Mutations in a minibinder against a Pseudomonas CdiI immunity protein

A tyrosine on a target loop stood out at this site, with both the first and second helices of the binder gathered around it. The target was a CdiI immunity protein domain-containing protein from Pseudomonas, and the binder was a 66-residue minibinder. All structures and binding outcomes here were computed, and none was measured in an experiment.

Target sequence: MLKHPFLNKPYQPKFRHFLSPFDIYDREETLGEIFTTYNINHKRDREKLIKKYIIDKSTDLNYRHRKLLVDTLGDALEDETYDFSQALNQAPGFYCSLPWGWSDMEDPRGFFEDIYRMTNEWWKDDLQKASLEDPSTW

Starting binder sequence: RREELERQFRATRAKHRPARAELRAIRAKGLKGWRLALITAPIIEALDEYSRQMAEIVRQIAELDQ

Predicted starting complex, target first:
Amino acid sequence: MLKHPFLNKPYQPKFRHFLSPFDIYDREETLGEIFTTYNINHKRDREKLIKKYIIDKSTDLNYRHRKLLVDTLGDALEDETYDFSQALNQAPGFYCSLPWGWSDMEDPRGFFEDIYRMTNEWWKDDLQKASLEDPSTW
Amino acid sequence: RREELERQFRATRAKHRPARAELRAIRAKGLKGWRLALITAPIIEALDEYSRQMAEIVRQIAELDQ
């Protein structure tokens, strides 16, 4: 059983956790303002955001956590009928907030595909190392 | 029936309030990025579930008044 990186409980990743680094709740005037300098509908800006906030800041995730998290996204992408805009749809007054305008982004599935592609690229060695192990030993 | 639903609502609210306070306290610690994200995600998920449960109970109570 792989434990959560910071809590004494099982690690139970969901693919939506890739969005958590972008949560601007109570940080709208600082972090939220920074995100307004990017256009989420542009491929280059998506890649910059993914690289800077998902990839480069992932030092608290070891190779086993990265593997399990990436696999949740891979599994979600295998369902060709899944509407990824649902991952962006949060009811008003809930306990996290996406950057302004992201709930209406163009091609939300493509954004998650970019996350999957880039994590497989930048975490390649870590993911390969994890794939050679039996998760039941974790 | 109404009394049992109200009891269930209060029980769920009793879980919701301290979890919300815990989330607020964690966010006040100046954590950022993946560390904040990983620590808060399970609390946020529990709060969302408690909110859904309370909304369903309110709906059922409203149906009894019809």
């Amino acid at each position: 059983m792989l434990k959560h990186p910071f809590l004494n409980k099982p690690y139970q990743p969901k693919f939506r956790h890739f969005l958590s680094p972008f949560d601007i709740y109570d940080r709208e005037e600082t972090l939220g303002e920074i995100f307004t300098t990017y256009n989420i509908n542009h491929k280059r800006d998506r890649e910059k955001l993914i690289k800077k906030y998902i990839i480069d800041k992932s030092t608290d995730l070891n190779y086993r956590h990265r593997k399990l998290l990436v696999d949740t996204l891979g599994d979600a992408l295998e369902d060709e009928t899944y509407d990824f805009s649902q991952a962006l749809n949060q009811a008003p007054g809930f306990y996290c907030s996406l950057p302004w305008g992201w709930s209406d982004m163009e091609d939300p599935r493509g954004f998650f595909e970019d996350i999957y592609r880039m994590t497989n690229e930048w975490w390649k060695d870590d993911l390969q190392k994890a794939s050679l192990e039996d998760p039941s030993t974790w | 029936r109404r009394e049992e639903l109200e009891r269930q609502f209060r029980a769920t609210r009793a879980k919701h309030r301290p979890a919300r306070a815990e989330l607020r306290a964690i966010r006040a610690k100046g954590l950022k990025g993946w560390r904040l994200a990983l620590i808060t995600a399970p609390i946020i998920e529990a709060l969302d579930e408690y909110s859904r449960q309370m909304a369903e109970i309110v709906r059922q109570i409203a149906e009894l008044d019809q």

That tyrosine, target Tyr95, was initially met by binder His16, Arg20 and Arg27 from helix 1 and by Ile44, Leu47 and Ser51 from helix 2. Near the beginning of helix 2, binder Trp34 lay among target residues including Phe18, Pro21, Ile54, Leu61 and Leu69. Each mutant was made from the current lead and compared with it, beginning with the starting design.

1. Leu38Asn changed a helix 2 leucine that rested against target Pro5, Phe6 and Leu61 and made a backbone hydrogen bond to target His4. With it applied, predicted binding was greatly reduced. The binder could no longer be placed reliably, so its contacts could not be read. A polar amide was probably a poor substitute for a leucine fitted to this hydrophobic patch.

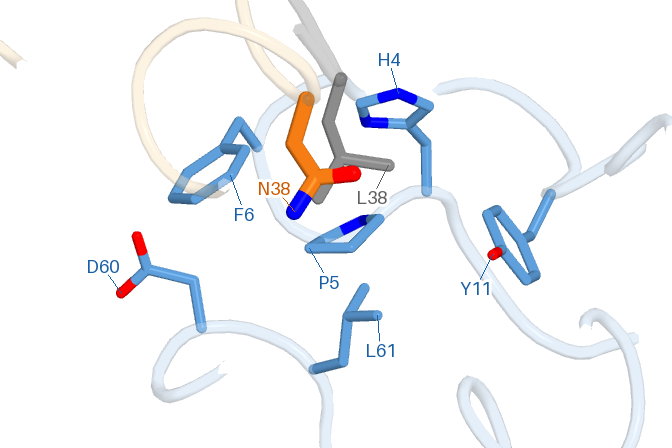
Leu38Asn is shown with the old side chain in gray, the new one in orange, and target residues including His4, Pro5, Phe6 and Leu61 in blue. In every panel, a dashed line is a polar contact in that particular model; the text counts only contacts that most of the models share.

2. Asp48Glu lengthened a helix 2 side chain that only grazed target Phe94 and Tyr95. With it in place, predicted binding rose, and this mutant became the current lead. Glu48 formed a salt bridge with target Arg16 and lay against Tyr95, although binder Arg20 lost its contact with that tyrosine. The extra methylene probably brought the carboxylate within reach of the arginine.

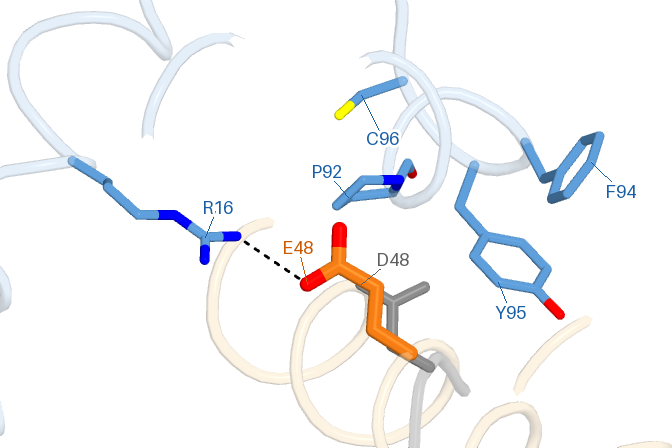
Asp48Glu is shown with target Arg16, Phe94 and Tyr95.

3. Ala37Ile enlarged a helix 2 residue that sat against target Ser20 and Pro21. My reading of the prediction was that it weakened binding. Ile37 touched the same residues and binder Leu38 gained target Tyr11, but binder Trp34 lost its hold on target Ile54, and binder Leu31 lost its backbone hydrogen bond to target Arg27. The added bulk may have wedged the neighboring surfaces apart.

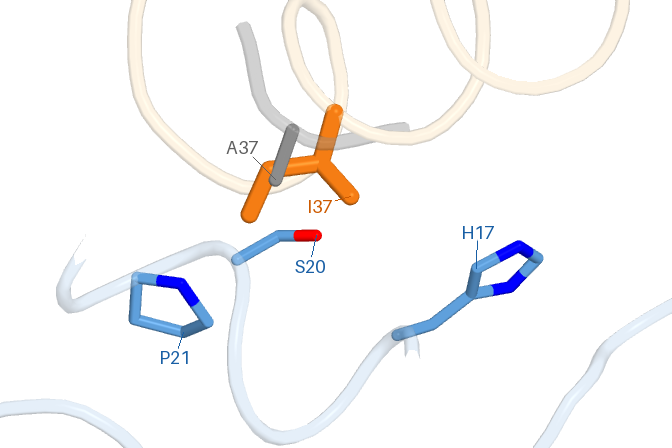
Ala37Ile is shown beside target His17, Ser20 and Pro21.

4. Ile39Leu moved the branch point of a helix 2 side chain that touched target Phe6. This variant was predicted to be a stronger binder than the current lead, and replaced it. Leu39 reached target Leu7 as well as Phe6. Binder Arg35 gained a salt bridge to target Asp60 and binder Leu36 met target Arg27, while binder Trp34 left target Lys57. Leucine's shape seemed to seat the helix better against this loop.

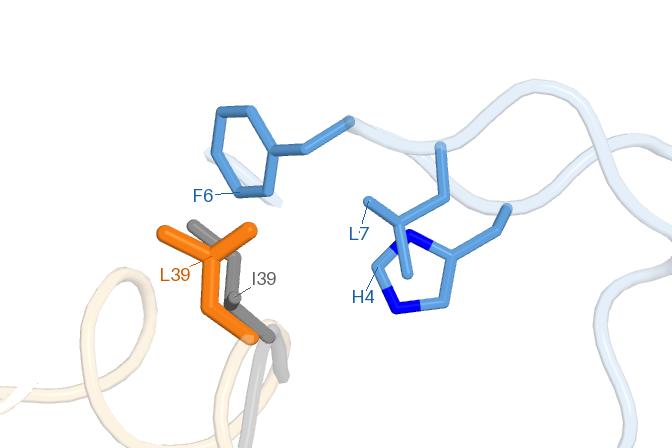
Ile39Leu is shown with target His4, Phe6 and Leu7.

5. Leu47Tyr put an aromatic ring where a helix 2 leucine leaned on target Tyr95. Here is what it did to the binder: it sharply lowered computed affinity. Tyr47 still touched Tyr95, and binder Leu23 and Arg27 gained packing there, but the hydrogen bonds from binder His16 and Ser51 to Tyr95 disappeared. The larger ring probably disturbed the arrangement that held the target tyrosine.

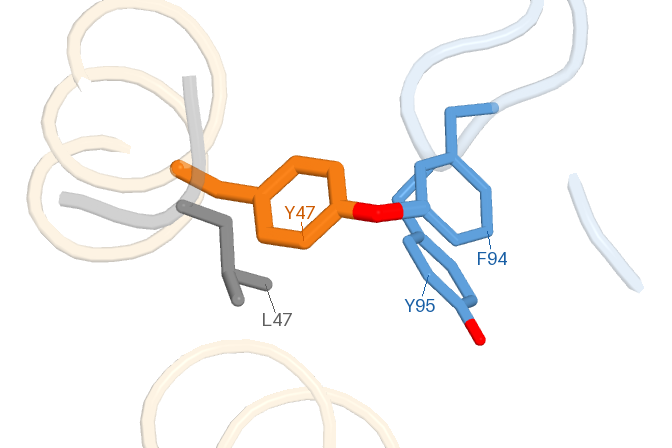
Leu47Tyr is shown next to target Phe94 and Tyr95.

6. Leu38Pro replaced the binder leucine that contacted target His4, Pro5, Phe6 and Leu61. With it applied, binding was predicted to be much reduced. No dependable bound structure emerged. Proline lacks both leucine's reach and a backbone amide hydrogen, so it may have left the hydrophobic patch unfilled while distorting helix 2.

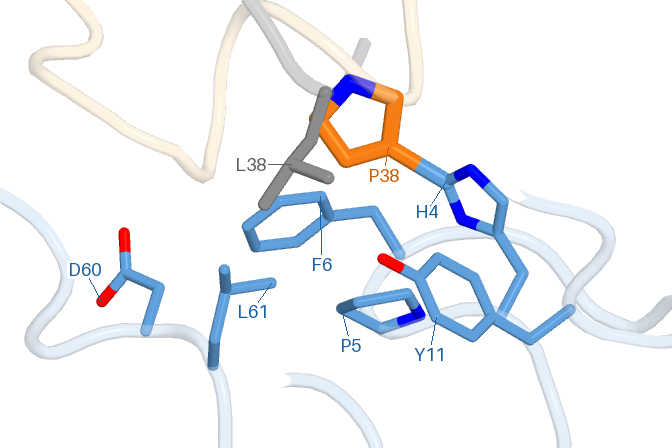
Leu38Pro is shown among target His4, Pro5, Phe6 and Leu61.

7. Arg35Lys exchanged a helix 2 arginine that lay against target Phe6 and paired with target Asp60. With it in place, modelled binding stayed about level, and the current lead kept its arginine. Lys35 retained the Phe6 contact without the salt bridge, and binder Glu45 settled against target His17. The bridge to Asp60 therefore appeared to contribute little.

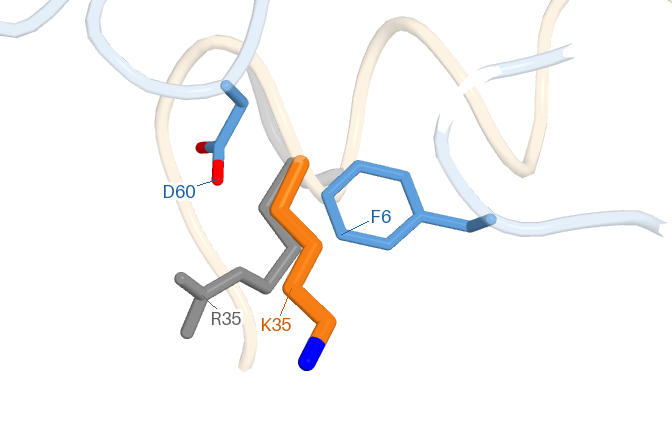
Arg35Lys is shown with target Phe6 and Asp60.

8. Glu45Leu removed the charge from a helix 2 residue that formed a salt bridge with target Lys14 and a hydrogen bond with target His17. Going by the prediction, it weakened binding severely. Leu45 touched both residues but could make neither polar interaction. Among other shifts, binder Glu48 traded target Tyr95 for Phe94. This part of the target seemed to need a carboxylate, for which nonpolar contact was no replacement.

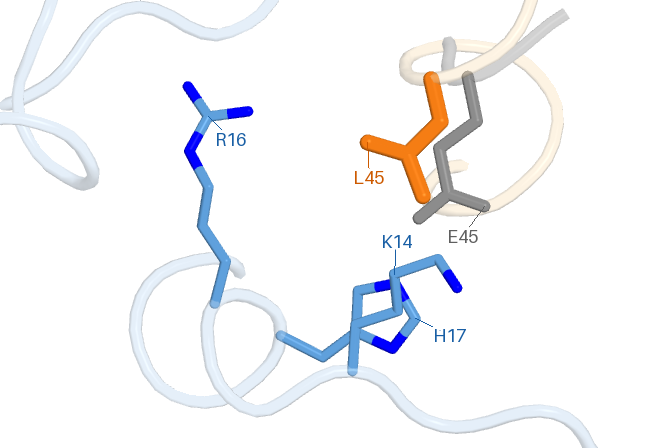
Glu45Leu is shown near target Lys14, Arg16 and His17.

9. Leu39Trp placed a large aromatic side chain where the binder leucine met target Phe6 and Leu7. The variant was a weaker binder than the current lead in the prediction. Trp39 kept both partners, but binder Leu36 parted from target Arg27, while binder Trp34 and Glu48 picked up target Lys57 and Phe94, respectively. Accommodating the indole may have shifted the helix.

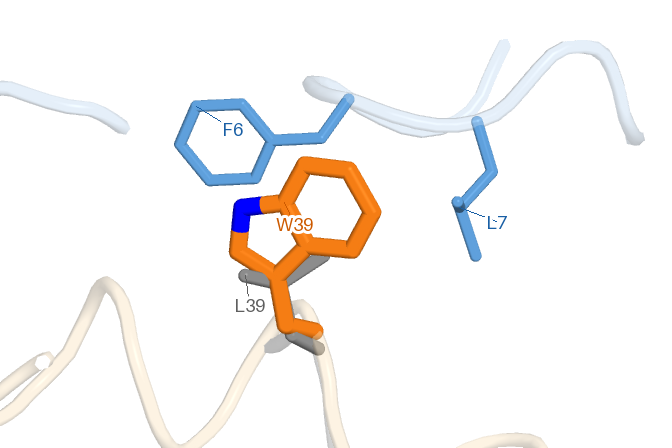
Leu39Trp is shown beside target Phe6 and Leu7.

10. Leu39Arg brought a positive charge to the same binder position, next to target Phe6 and Leu7. Its effect was to lower predicted affinity. Arg39 held on to Phe6 but lost Leu7, and binder Leu36 again left target Arg27. A long, charged side chain was probably less suited than leucine to these nonpolar neighbors.

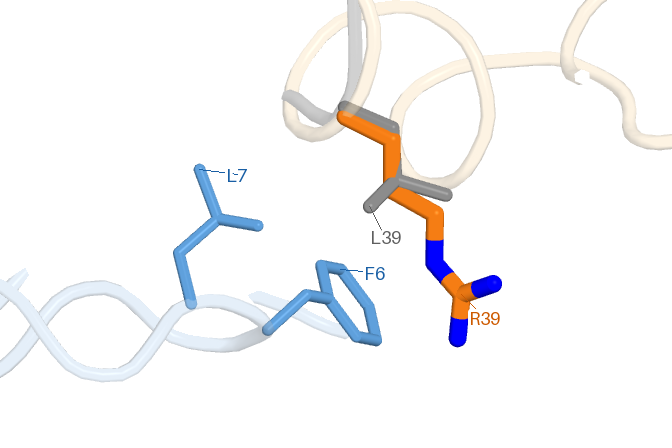
Leu39Arg is shown with target Phe6 and Leu7.

11. Arg27Val shortened a binder helix 1 residue that formed a salt bridge with target Asp23, lay along Tyr25 and hydrogen-bonded to the Tyr95 backbone. With it applied, expected binding was greatly reduced. Val27 kept Tyr25 and a backbone hydrogen bond to the target's own Arg27, and it gained target Asp26, but the links to Asp23 and Tyr95 were gone. Arginine's length and charge had presumably tied these two target loops to the binder.

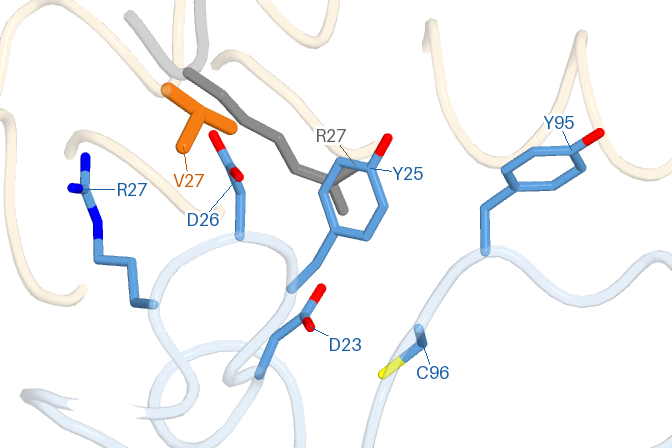
Binder Arg27Val is shown with target Asp23, Tyr25, Asp26, Arg27 and Tyr95.

12. Leu38Tyr introduced a phenol ring where the binder leucine nestled among target Pro5, Phe6 and Leu61. With it in place, computed binding fell steeply. The binder's placement was too uncertain to assign contacts. Together with the asparagine and proline results, this suggested that the patch required a nonpolar, helix-compatible side chain of about leucine's size.

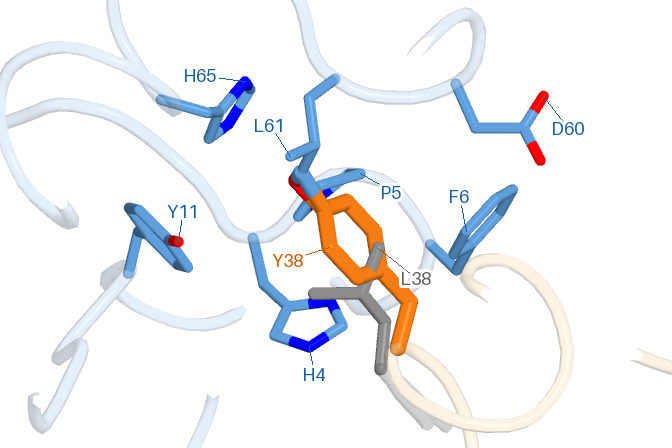
Leu38Tyr is shown among target Pro5, Phe6, Tyr11, Leu61 and His65.

13. Pro42Asp changed a helix 2 proline that lightly brushed target His4, Leu7 and Lys9. I read the prediction as a weakening of binding. Asp42 did form a salt bridge with Lys9, and binder Ser51 and Arg52 reached target Pro92. However, binder Glu48 lost target Tyr95 and binder Leu36 lost target Arg27. The new charge pair apparently did not make up for the rearrangement along the helix.

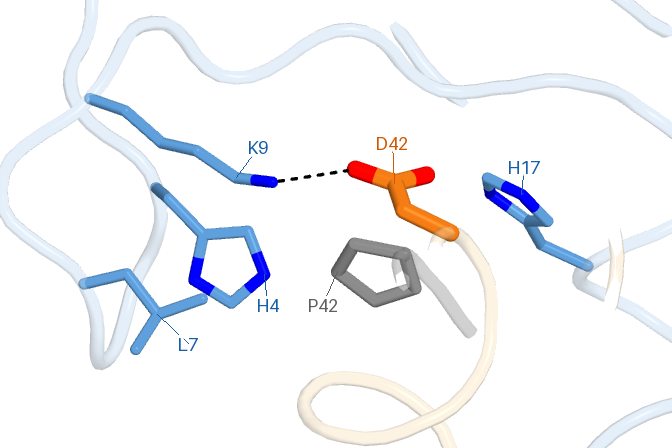
Pro42Asp is shown near target His4, Leu7, Lys9 and His17.

14. Leu39Phe offered a phenyl ring to target Phe6 and Leu7 in place of the binder leucine that touched them. This variant was modelled as a weaker binder than the current lead. Phe39 preserved both contacts, but binder Leu36 lost target Arg27, as it had with tryptophan and arginine. Shape seemed to matter here in addition to hydrophobicity.

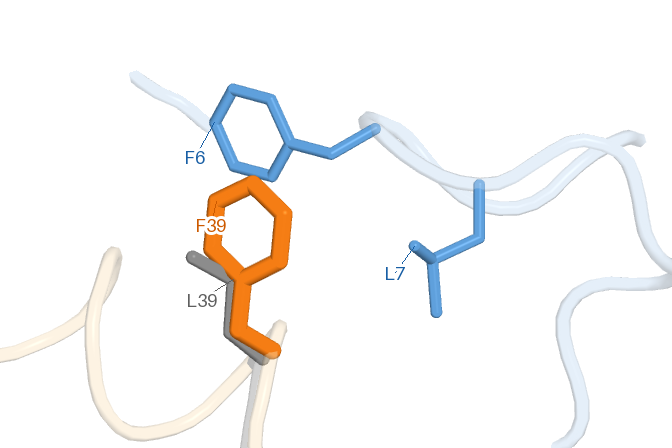
Leu39Phe is shown next to target Phe6 and Leu7.

15. Glu45Asp shortened the binder's acidic side chain that paired with target Lys14 and hydrogen-bonded to target His17. Here is what it did: it raised predicted affinity, and the mutant became the current lead. Asp45 kept both interactions and also nestled against His17. Binder Arg20 regained target Tyr95, and binder Leu38 reached target Asp60. The shorter acid probably allowed a closer fit while preserving the charge pair.

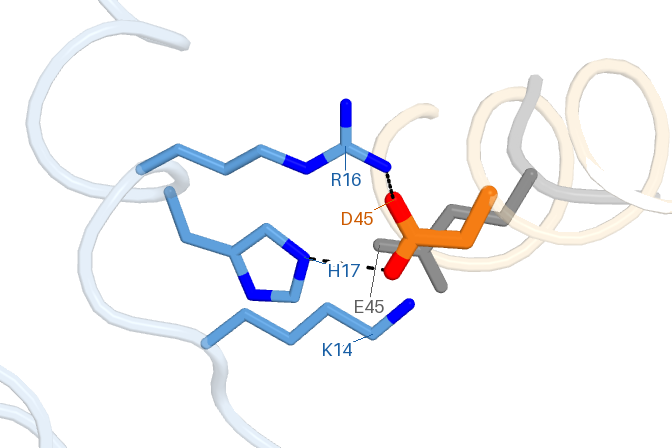
Glu45Asp is shown with target Lys14, Arg16 and His17.

16. Ala37Tyr substituted a large ring for the binder methyl group facing target Ser20 and Pro21. With it applied, modelled binding was heavily reduced. Tyr37 found no new partner, and among other shifts, binder His16, Leu36 and Leu38 lost packing against target Tyr95, Arg27 and Asp60, respectively. As with isoleucine, the likely cause was too little room against the target helix.

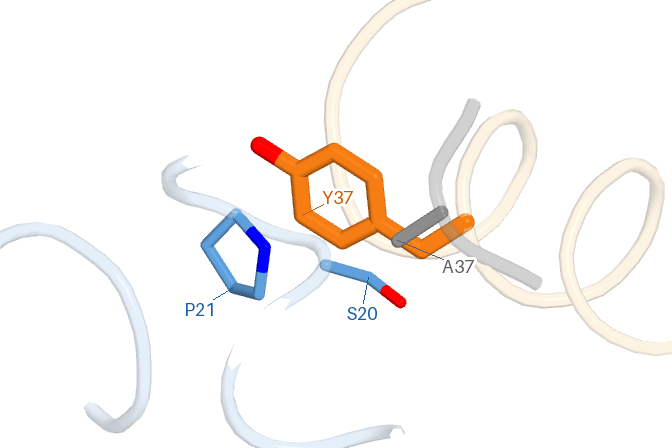
Ala37Tyr is shown beside target Ser20 and Pro21.

17. Ile44Val trimmed a helix 2 side chain that contacted target Tyr95 and Cys96. With it in place, predicted binding stayed roughly level, and the mutation was not carried forward. Val44 touched the same residues and nothing changed elsewhere, which suggested that isoleucine's extra carbon added little.

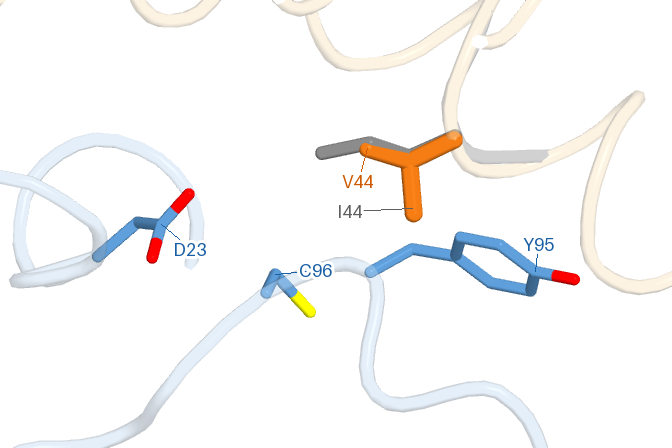
Ile44Val is shown with target Asp23, Tyr95 and Cys96.

The best design overall was mutant 15, which carried Ile39Leu, Glu45Asp and Asp48Glu. It was predicted to bind far better than the starting design, and its interface was modelled with confidence.

Final binder sequence: RREELERQFRATRAKHRPARAELRAIRAKGLKGWRLALLTAPIIDALEEYSRQMAEIVRQIAELDQ

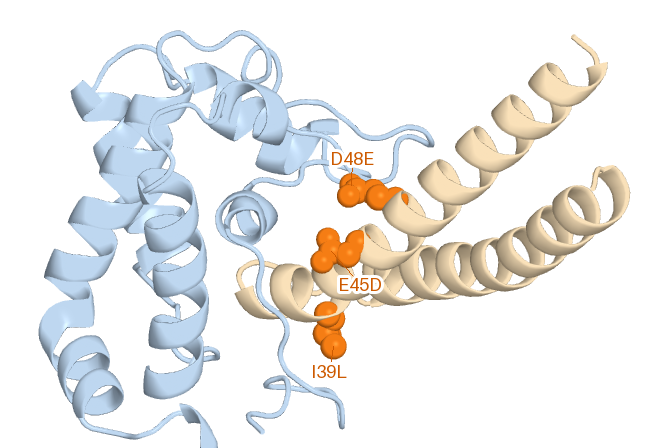
The final complex is shown with the target in pale blue, the binder in pale orange, and binder Leu39, Asp45 and Glu48 as orange spheres.

On the hydrophobic side of the site, the predictions favored leucine at binder position 38, against target Pro5, Phe6 and Leu61, and at position 39, against target Phe6 and Leu7. They favored a small residue, alanine, at position 37 opposite target Ser20 and Pro21. Binder Trp34 was extensively engaged nearby, but it was never mutated, so its importance was inferred from structure alone.

Among the polar contacts, the predictions favored binder Arg27 spanning target Asp23 and the Tyr95 backbone, and acids of well-matched length: aspartate at position 45 for target Lys14 and His17, and glutamate at 48 for target Arg16. Around target Tyr95, they favored binder Leu47, with the hydrogen bonds from binder His16 and Ser51 intact. Binder position 35 tolerated lysine, and 44 tolerated valine.

The predictions argued against added bulk at binder positions 37 and 47, aromatic rings or arginine at 39, aspartate in place of Pro42, nonpolar replacements at 27 and 45, and every substitute tried for Leu38. What they rewarded was keeping each side chain's chemistry while adjusting its length or branching to fit the target.